# Side-chain substitutions in a minibinder against a Rhabditida ferroxidase

A lone tryptophan lies on the strands that form this site on a ferroxidase from Rhabditida. Valines and threonines make up much of the neighbouring surface, with polar and charged residues around the rim. The starting design, a minibinder of 63 residues, laid two helices across this face. All structures and binding outcomes described here were computed, and none was measured.

Target sequence: MCSAVTQNEYEKAAEDTLERLSDYLDSLPERVEVSADYDVVNAMGVLTVVVSKQVGTYVINKQSPNRQLWLSSPVSGPKRYDLVDHRWIYNHDDEALDSLLTREFRKIFGSDKIDFRDHV

Starting design: NREEEEKKTAERVFNILLGIARRAKSKGDKEKLENLMTVLKDFGEDAGLKEEAKKALEELKKQ

The two are predicted to dock like this:
Amino acid sequence: MCSAVTQNEYEKAAEDTLERLSDYLDSLPERVEVSADYDVVNAMGVLTVVVSKQVGTYVINKQSPNRQLWLSSPVSGPKRYDLVDHRWIYNHDDEALDSLLTREFRKIFGSDKIDFRDHV
Amino acid sequence: NREEEEKKTAERVFNILLGIARRAKSKGDKEKLENLMTVLKDFGEDAGLKEEAKKALEELKKQ
């Protein structure tokens, strides 16, 4: 029987994911030109990324009762991710969070140098 | 009650976002404030916090 992720496993994975995302997003100006408004805040289980006035703001937050990460994307809207085999998966289309972020940020910045694969 | 705990967590997240928006307002960062107002509206509608979002937006629009 395939067991569900425990609360402890979820908490560690979610915290680790937000820390890795925050670190990578903070380093993004080293790779691409960002707007003067570009701002990353990671606090209390909520990661916000102001990309620009034109693009808007991404929010990724822990939703611990559901053992999920919730995404609010200014490009593709809200999505809720489950932890499946150490990756955050959106079960409607099976796309991983790292894949969605890579695709959207590459389009936003016009650069294939952005890759979230090891940073989620 | 999982549904109740889910809503409490969503309210907690909403209030964190609102705090960020309030700080942007107090600093006069109009572009960040406008972006965060959109976030609050969308998060509230998705998380079942539509009335909370309405009240927050009314507050943030006040001079």

Each round made its substitutions in the running best and was compared with it.

## 1. V13F + F43L

V13F + F43L underperformed the starting design by a wide margin in silico. Binder Val13, on helix 1, had rested against target Val46 and Asn61, and binder Phe43, on helix 2, against target Trp70. The variant could not be docked reliably. Crowding at position 13 and loss of aromatic packing at position 43 were both plausible causes.

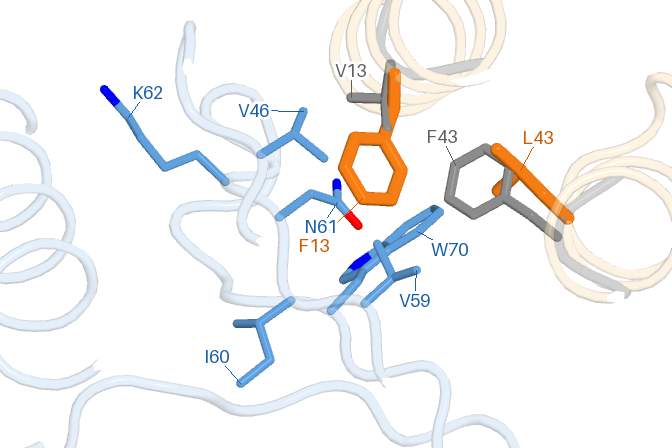
V13F + F43L overlaid on the earlier pose near target Val46, Asn61 and Trp70, with old side chains gray, new ones orange and target residues blue. Here and below, any dashes link polar atoms that lie close in one sampled model; a bond that most other predictions lack is treated as absent in the text.

## 2. V39L

V39L came out level in the prediction and was not kept. At this helix 2 position, leucine met target Thr57 and Val59 just as valine had, so the extra carbon reached no new partner.

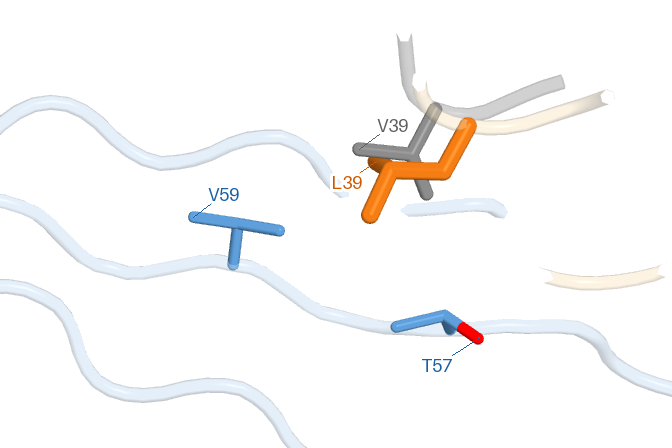
V39L beside target Thr57 and Val59.

## 3. V39A

V39A underperformed in silico. Alanine lost the contacts with target Thr57 and Val59 and only grazed target Asn61, with the binder in a different pose. Given round 2, position 39 appeared to need at least valine's bulk to seat the helix.

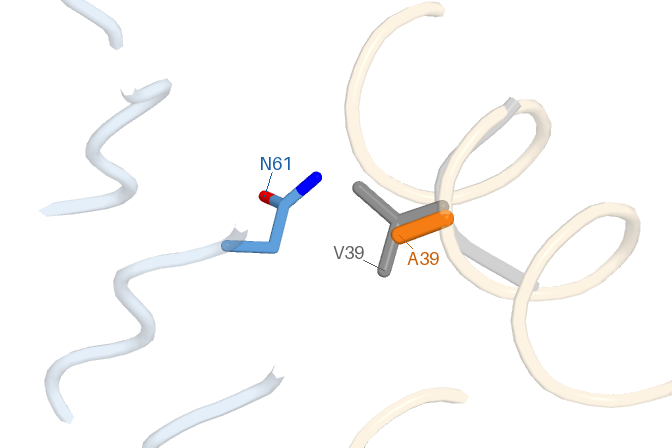
V39A near target Asn61, with the old binder overlaid on the new pose.

## 4. A10L + D46Y

The prediction put A10L + D46Y behind the starting design. Binder Ala10, on helix 1, had brushed target Gln63, whereas leucine found no lasting partner. On helix 2, binder Asp46 had lain against target Pro78 and held target Arg80 by a salt bridge and a backbone hydrogen bond. Tyrosine touched target Ser72 and Pro78 but lost Arg80.

The pose shifted, adding contacts with target Met44, Thr48 and Thr57 while pulling binder Glu5 and Glu6 from their contacts with target Pro65, Gln63 and Asn66. Those losses may have outweighed the gains.

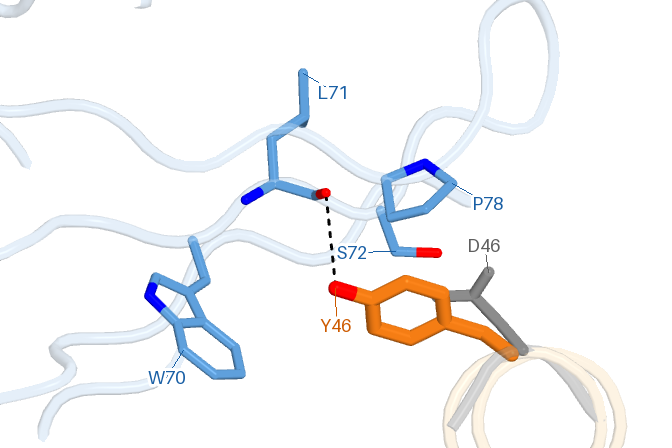
D46Y near target Trp70, Ser72 and Pro78, with the old binder overlaid on the new pose.

## 5. I16F

I16F outperformed the starting design in silico and became the running best. On helix 1, isoleucine had covered target Met44 and Val46, and phenylalanine reached target Ala43 as well. The broad ring probably buried more of this nonpolar patch, enough to offset a lost hydrogen bond from binder Asn35 to the backbone of target Ser52.

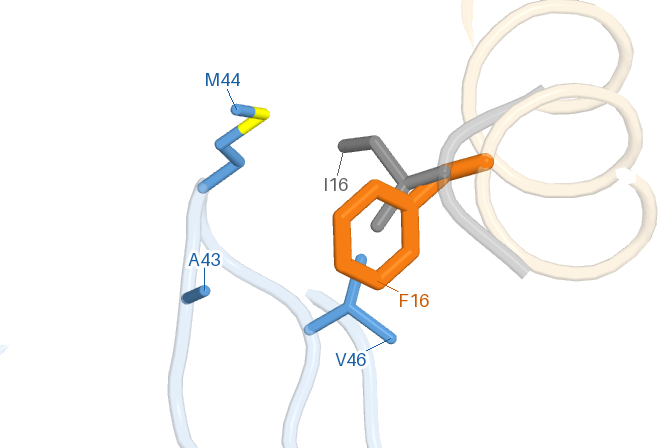
I16F against target Ala43, Met44 and Val46.

## 6. E31D + D42Q

E31D + D42Q, both on helix 2, came out ahead in the prediction and were carried forward. Binder Glu31 had formed a salt bridge with target Lys53 but sat near the like charge of target Asp37. The shorter aspartate avoided that approach and only skimmed Lys53. Binder Asp42 had hardly reached target Ser72, whereas glutamine hydrogen-bonded to its side chain and to the backbone of target Thr57 and Ser72, and leaned on target Pro74.

Elsewhere, binder Thr9 and Asn35 gained hydrogen bonds to target Gln63 and Thr57, while binder Leu17, Phe43 and Asp46 lost contacts with target Val59, Trp70 and the Arg80 backbone, respectively. Reduced repulsion or glutamine's longer, hydrogen-donating amide could each have helped.

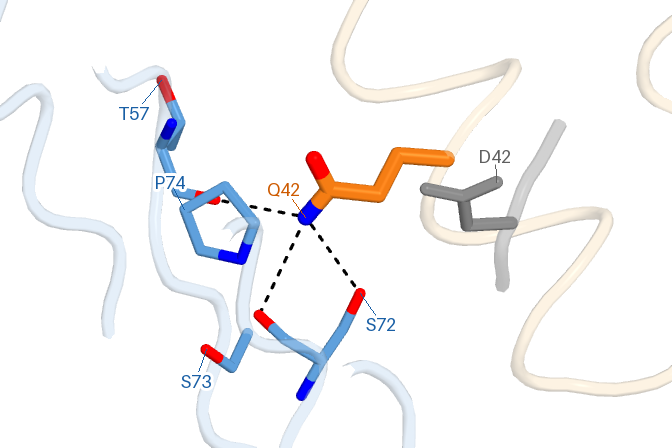
D42Q among target Thr57, Ser72, Ser73 and Pro74.

## 7. E5A + N35I

E5A + N35I outperformed the running best in silico and replaced it. On helix 1, alanine kept the contact that binder Glu5 had made with target Pro65. On helix 2, binder Asn35 had touched target Val50 and hydrogen-bonded to target Thr57. Isoleucine gave up that bond but fitted against target Asp37, Val50 and Lys53. Wider packing was a likely benefit, though alanine's preference for helices may also have contributed.

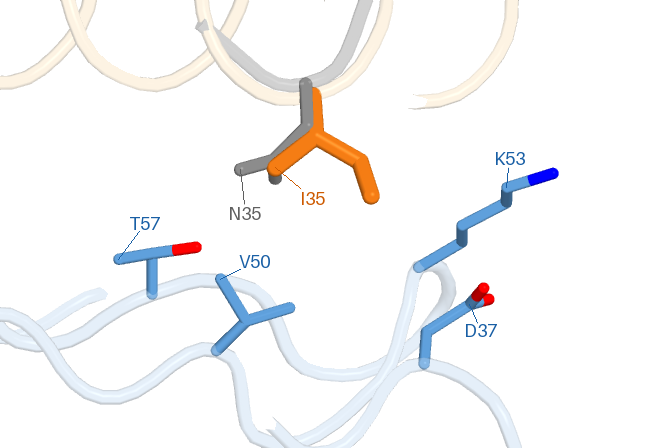
N35I near target Asp37, Val50, Lys53 and Thr57.

## 8. K32R

K32R tied with the running best in silico and was not kept. Binder Lys32, on helix 2, had no persistent partner by this stage, while arginine formed a salt bridge with target Asp39. Water competes for such rim charges, which may explain why the pairing added nothing evident.

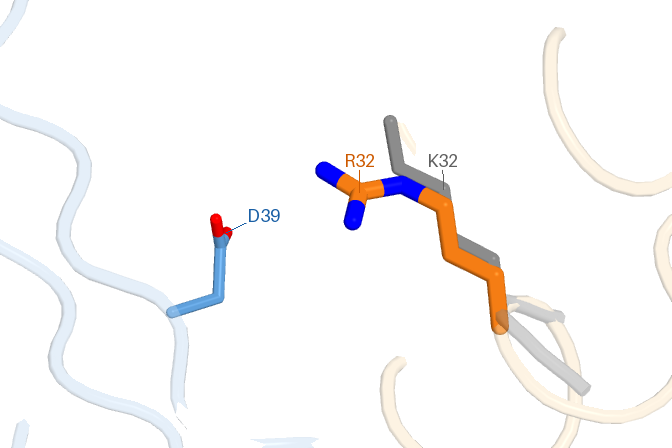
K32R beside target Asp39.

## 9. Q42Y + D46R

Q42Y + D46R came out far behind in the prediction, and the complex was too uncertain to interpret. The pair removed binder Gln42's hydrogen bonds to target Thr57 and Ser72, along with binder Asp46, which now also bonded to Ser72. Bulkier residues may not have fitted there, and arginine would have brought a positive charge near target Arg80.

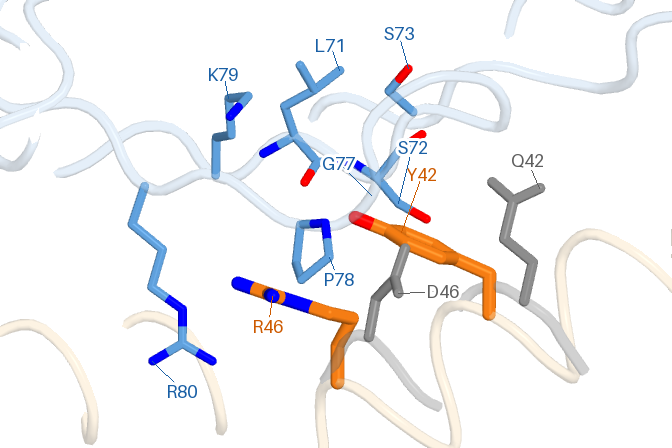
Q42Y + D46R overlaid on the earlier pose near target Ser72, Pro78 and Arg80.

## 10. V13S + V39T

V13S + V39T underperformed heavily in silico. Binder Ser13 hydrogen-bonded to target Asn61 but lost valine's contact with target Val46. Binder Thr39 stayed against target Thr57 and added a hydrogen bond to it. Further contacts appeared with target Asp39, Val41 and Val59. The new hydroxyl bonds presumably failed to repay the cost of shedding water and losing nonpolar surface.

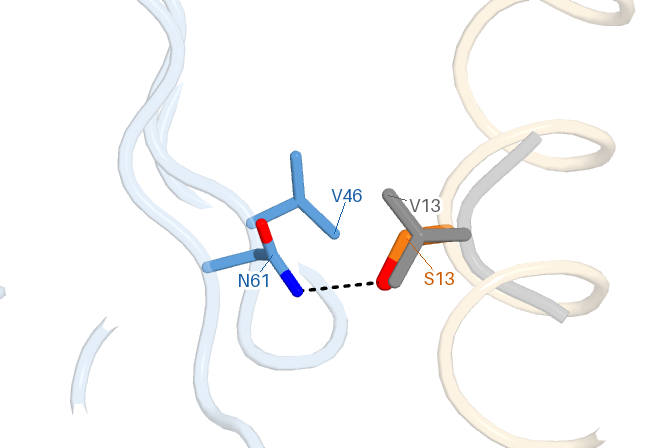
V13S near target Val46 and Asn61.

## 11. L17F + D46F

The prediction placed L17F + D46F far behind the running best. Binder Leu17, on helix 1, had grazed target Val46 and Thr48, and phenylalanine pressed against both and against target Val59. Binder Phe46 spread over target Trp70, Leu71, Ser72, Pro78 and Arg80 but lost aspartate's hydrogen bond to Ser72. Binder Thr9 also lost its bond to target Gln63, and binder Ile35 left target Asp37 and Lys53. The added bulk may have gained local contact at the expense of the overall fit.

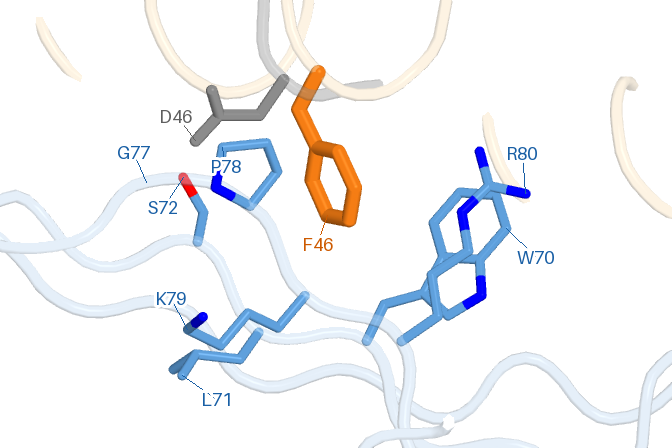
D46F near target Trp70, Leu71, Ser72, Pro78 and Arg80.

## 12. V13K

V13K alone underperformed sharply in silico, and no dependable binding position emerged. A long, charged side chain probably could not occupy valine's place against target Val46 and Asn61. Together with rounds 1 and 10, this suggested that binder position 13 needed a small nonpolar residue.

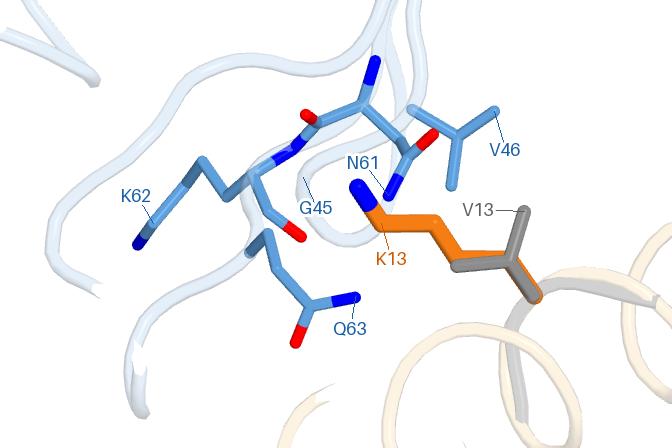
V13K overlaid on the earlier pose near target Val46, Asn61 and Gln63.

## 13. R2Y + D46E

R2Y + D46E came out far behind in the prediction. At the start of helix 1, tyrosine brushed target Pro65 and Asn66 as lightly as arginine had. Binder Glu46 kept the hydrogen bond to target Ser72 and the contact with target Pro78, and it touched target Trp70, as binder Phe43 again did. However, binder Glu6 and Thr9 lost their hydrogen bonds to target Gln63, and Glu6 left Trp70. Helix 1 may have loosened, although these contacts did not fully explain so large a drop.

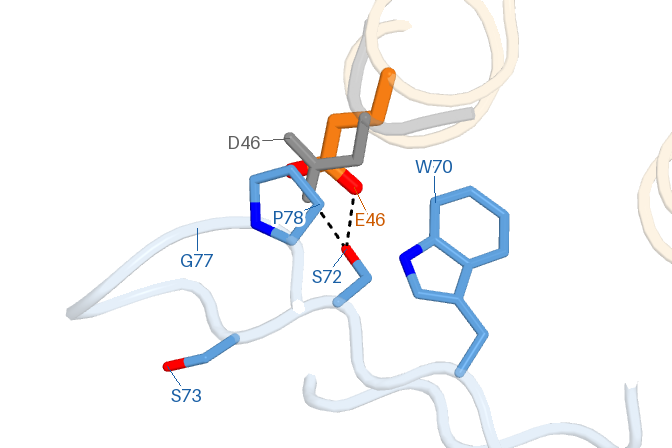
D46E near target Trp70, Ser72 and Pro78.

## 14. E34D

E34D left the prediction essentially unchanged and was not kept. Binder Glu34, on helix 2, had only skimmed target Lys53, and aspartate made no stable contact, so little was apparently at stake.

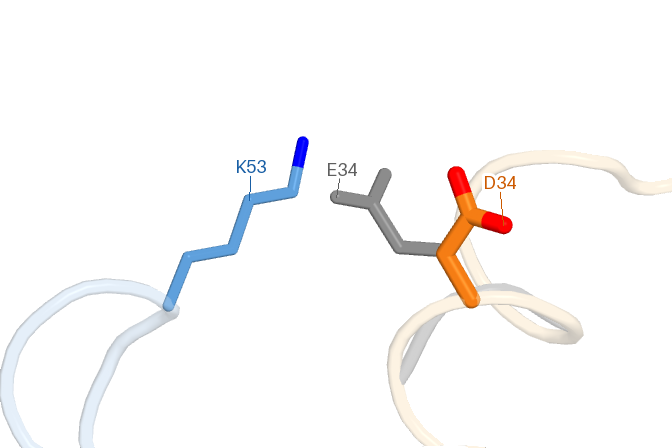
E34D near target Lys53.

## 15. E6R + F16L

In silico, E6R + F16L greatly underperformed the running best. Binder Glu6 had hydrogen-bonded to target Gln63 and Asn66, lain against target Trp70 and formed a salt bridge with target Arg80. Arginine kept none of these. The binder took a different pose, with its Leu16 against target Thr48, Val50 and Thr57 instead of Ala43, Met44 and Val46. Reversing the charge beside Arg80 and removing the ring could each have dislodged helix 1.

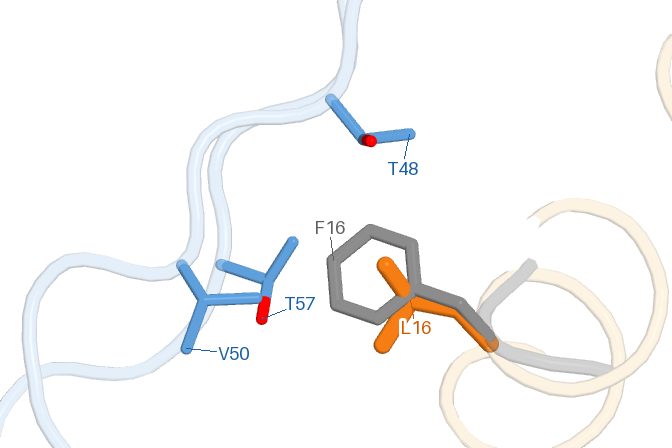
F16L near target Thr48, Val50 and Thr57, with the old binder overlaid on the new pose.

## 16. A5V + D46G

A5V + D46G fell far behind in the prediction, leaving the binder's placement unresolved. Binder Ala5 had touched target Pro65, and binder Asp46 target Ser72 and Pro78. Glycine removed the side chain that bonded to Ser72, and both new residues favor helices less than those they replaced, so either could have been responsible.

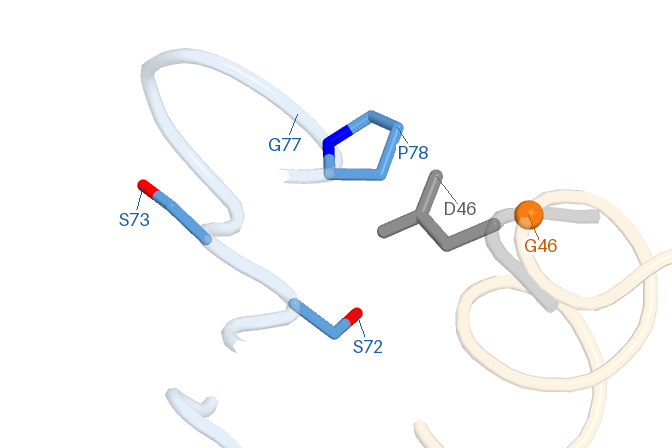
D46G overlaid on the earlier pose near target Ser72 and Pro78.

## 17. A5K + D46N

A5K + D46N underperformed severely in silico and gave no trustworthy complex. Lysine put a long, charged side chain where binder Ala5 had met target Pro65. Asparagine kept the size of binder Asp46, beside target Ser72 and Pro78, but removed its charge. That charge may have mattered near target Arg80, although the lysine could equally have caused the drop.

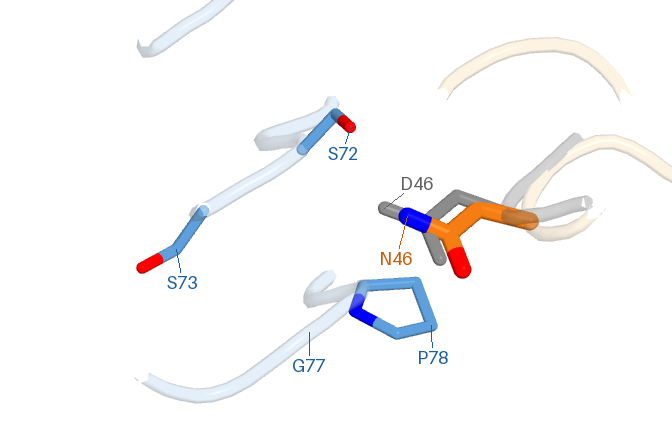
D46N overlaid on the earlier pose near target Ser72 and Pro78.

## The best design

The design from round 7, carrying E5A + I16F + E31D + N35I + D42Q, was the best overall. It far outperformed the starting design in silico, and its interface was predicted with confidence.

Final design: NREEAEKKTAERVFNFLLGIARRAKSKGDKDKLEILMTVLKQFGEDAGLKEEAKKALEELKKQ

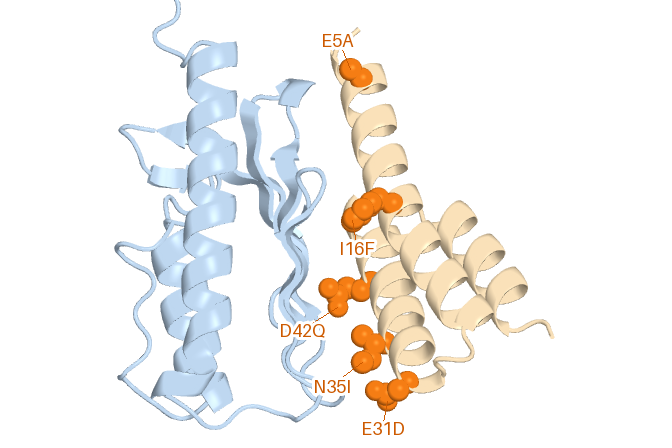
The final complex, with the target pale blue, the binder pale orange and the side chains that differ from the start shown as orange spheres.

## What the predictions favored at this site

The predictions favored nonpolar side chains sized to the target's strands: valine at binder position 13 against target Val46 and Asn61, phenylalanine at 16 over target Ala43, Met44 and Val46, and valine or leucine at 39 against target Thr57. Binder Phe43 rested on target Val59. Isoleucine at 35, against target Val50, and alanine at 5, against target Pro65, were favored as a pair.

Around this core, the preferred design used polar anchors. Binder Glu6 engaged target Gln63, Asn66, Trp70 and Arg80, and binder Thr9 bonded to Gln63. Binder Gln42 and Asp46 both bonded to target Ser72, and binder Asp31 paired with target Lys53 in the final model. Every variant that replaced Asp46 came out behind, though each also carried another substitution.

The predictions argued against lysine at binder position 13 and alanine at 39. With less certainty, because the substitutions were paired, they also disfavored serine or phenylalanine at 13, bulky rings at 17, 42 and 46, and positive charges near target Arg80. Conservative changes at rim positions 32 and 34 made no evident difference, and extra contacts brought no predicted gain when established anchors were lost with them.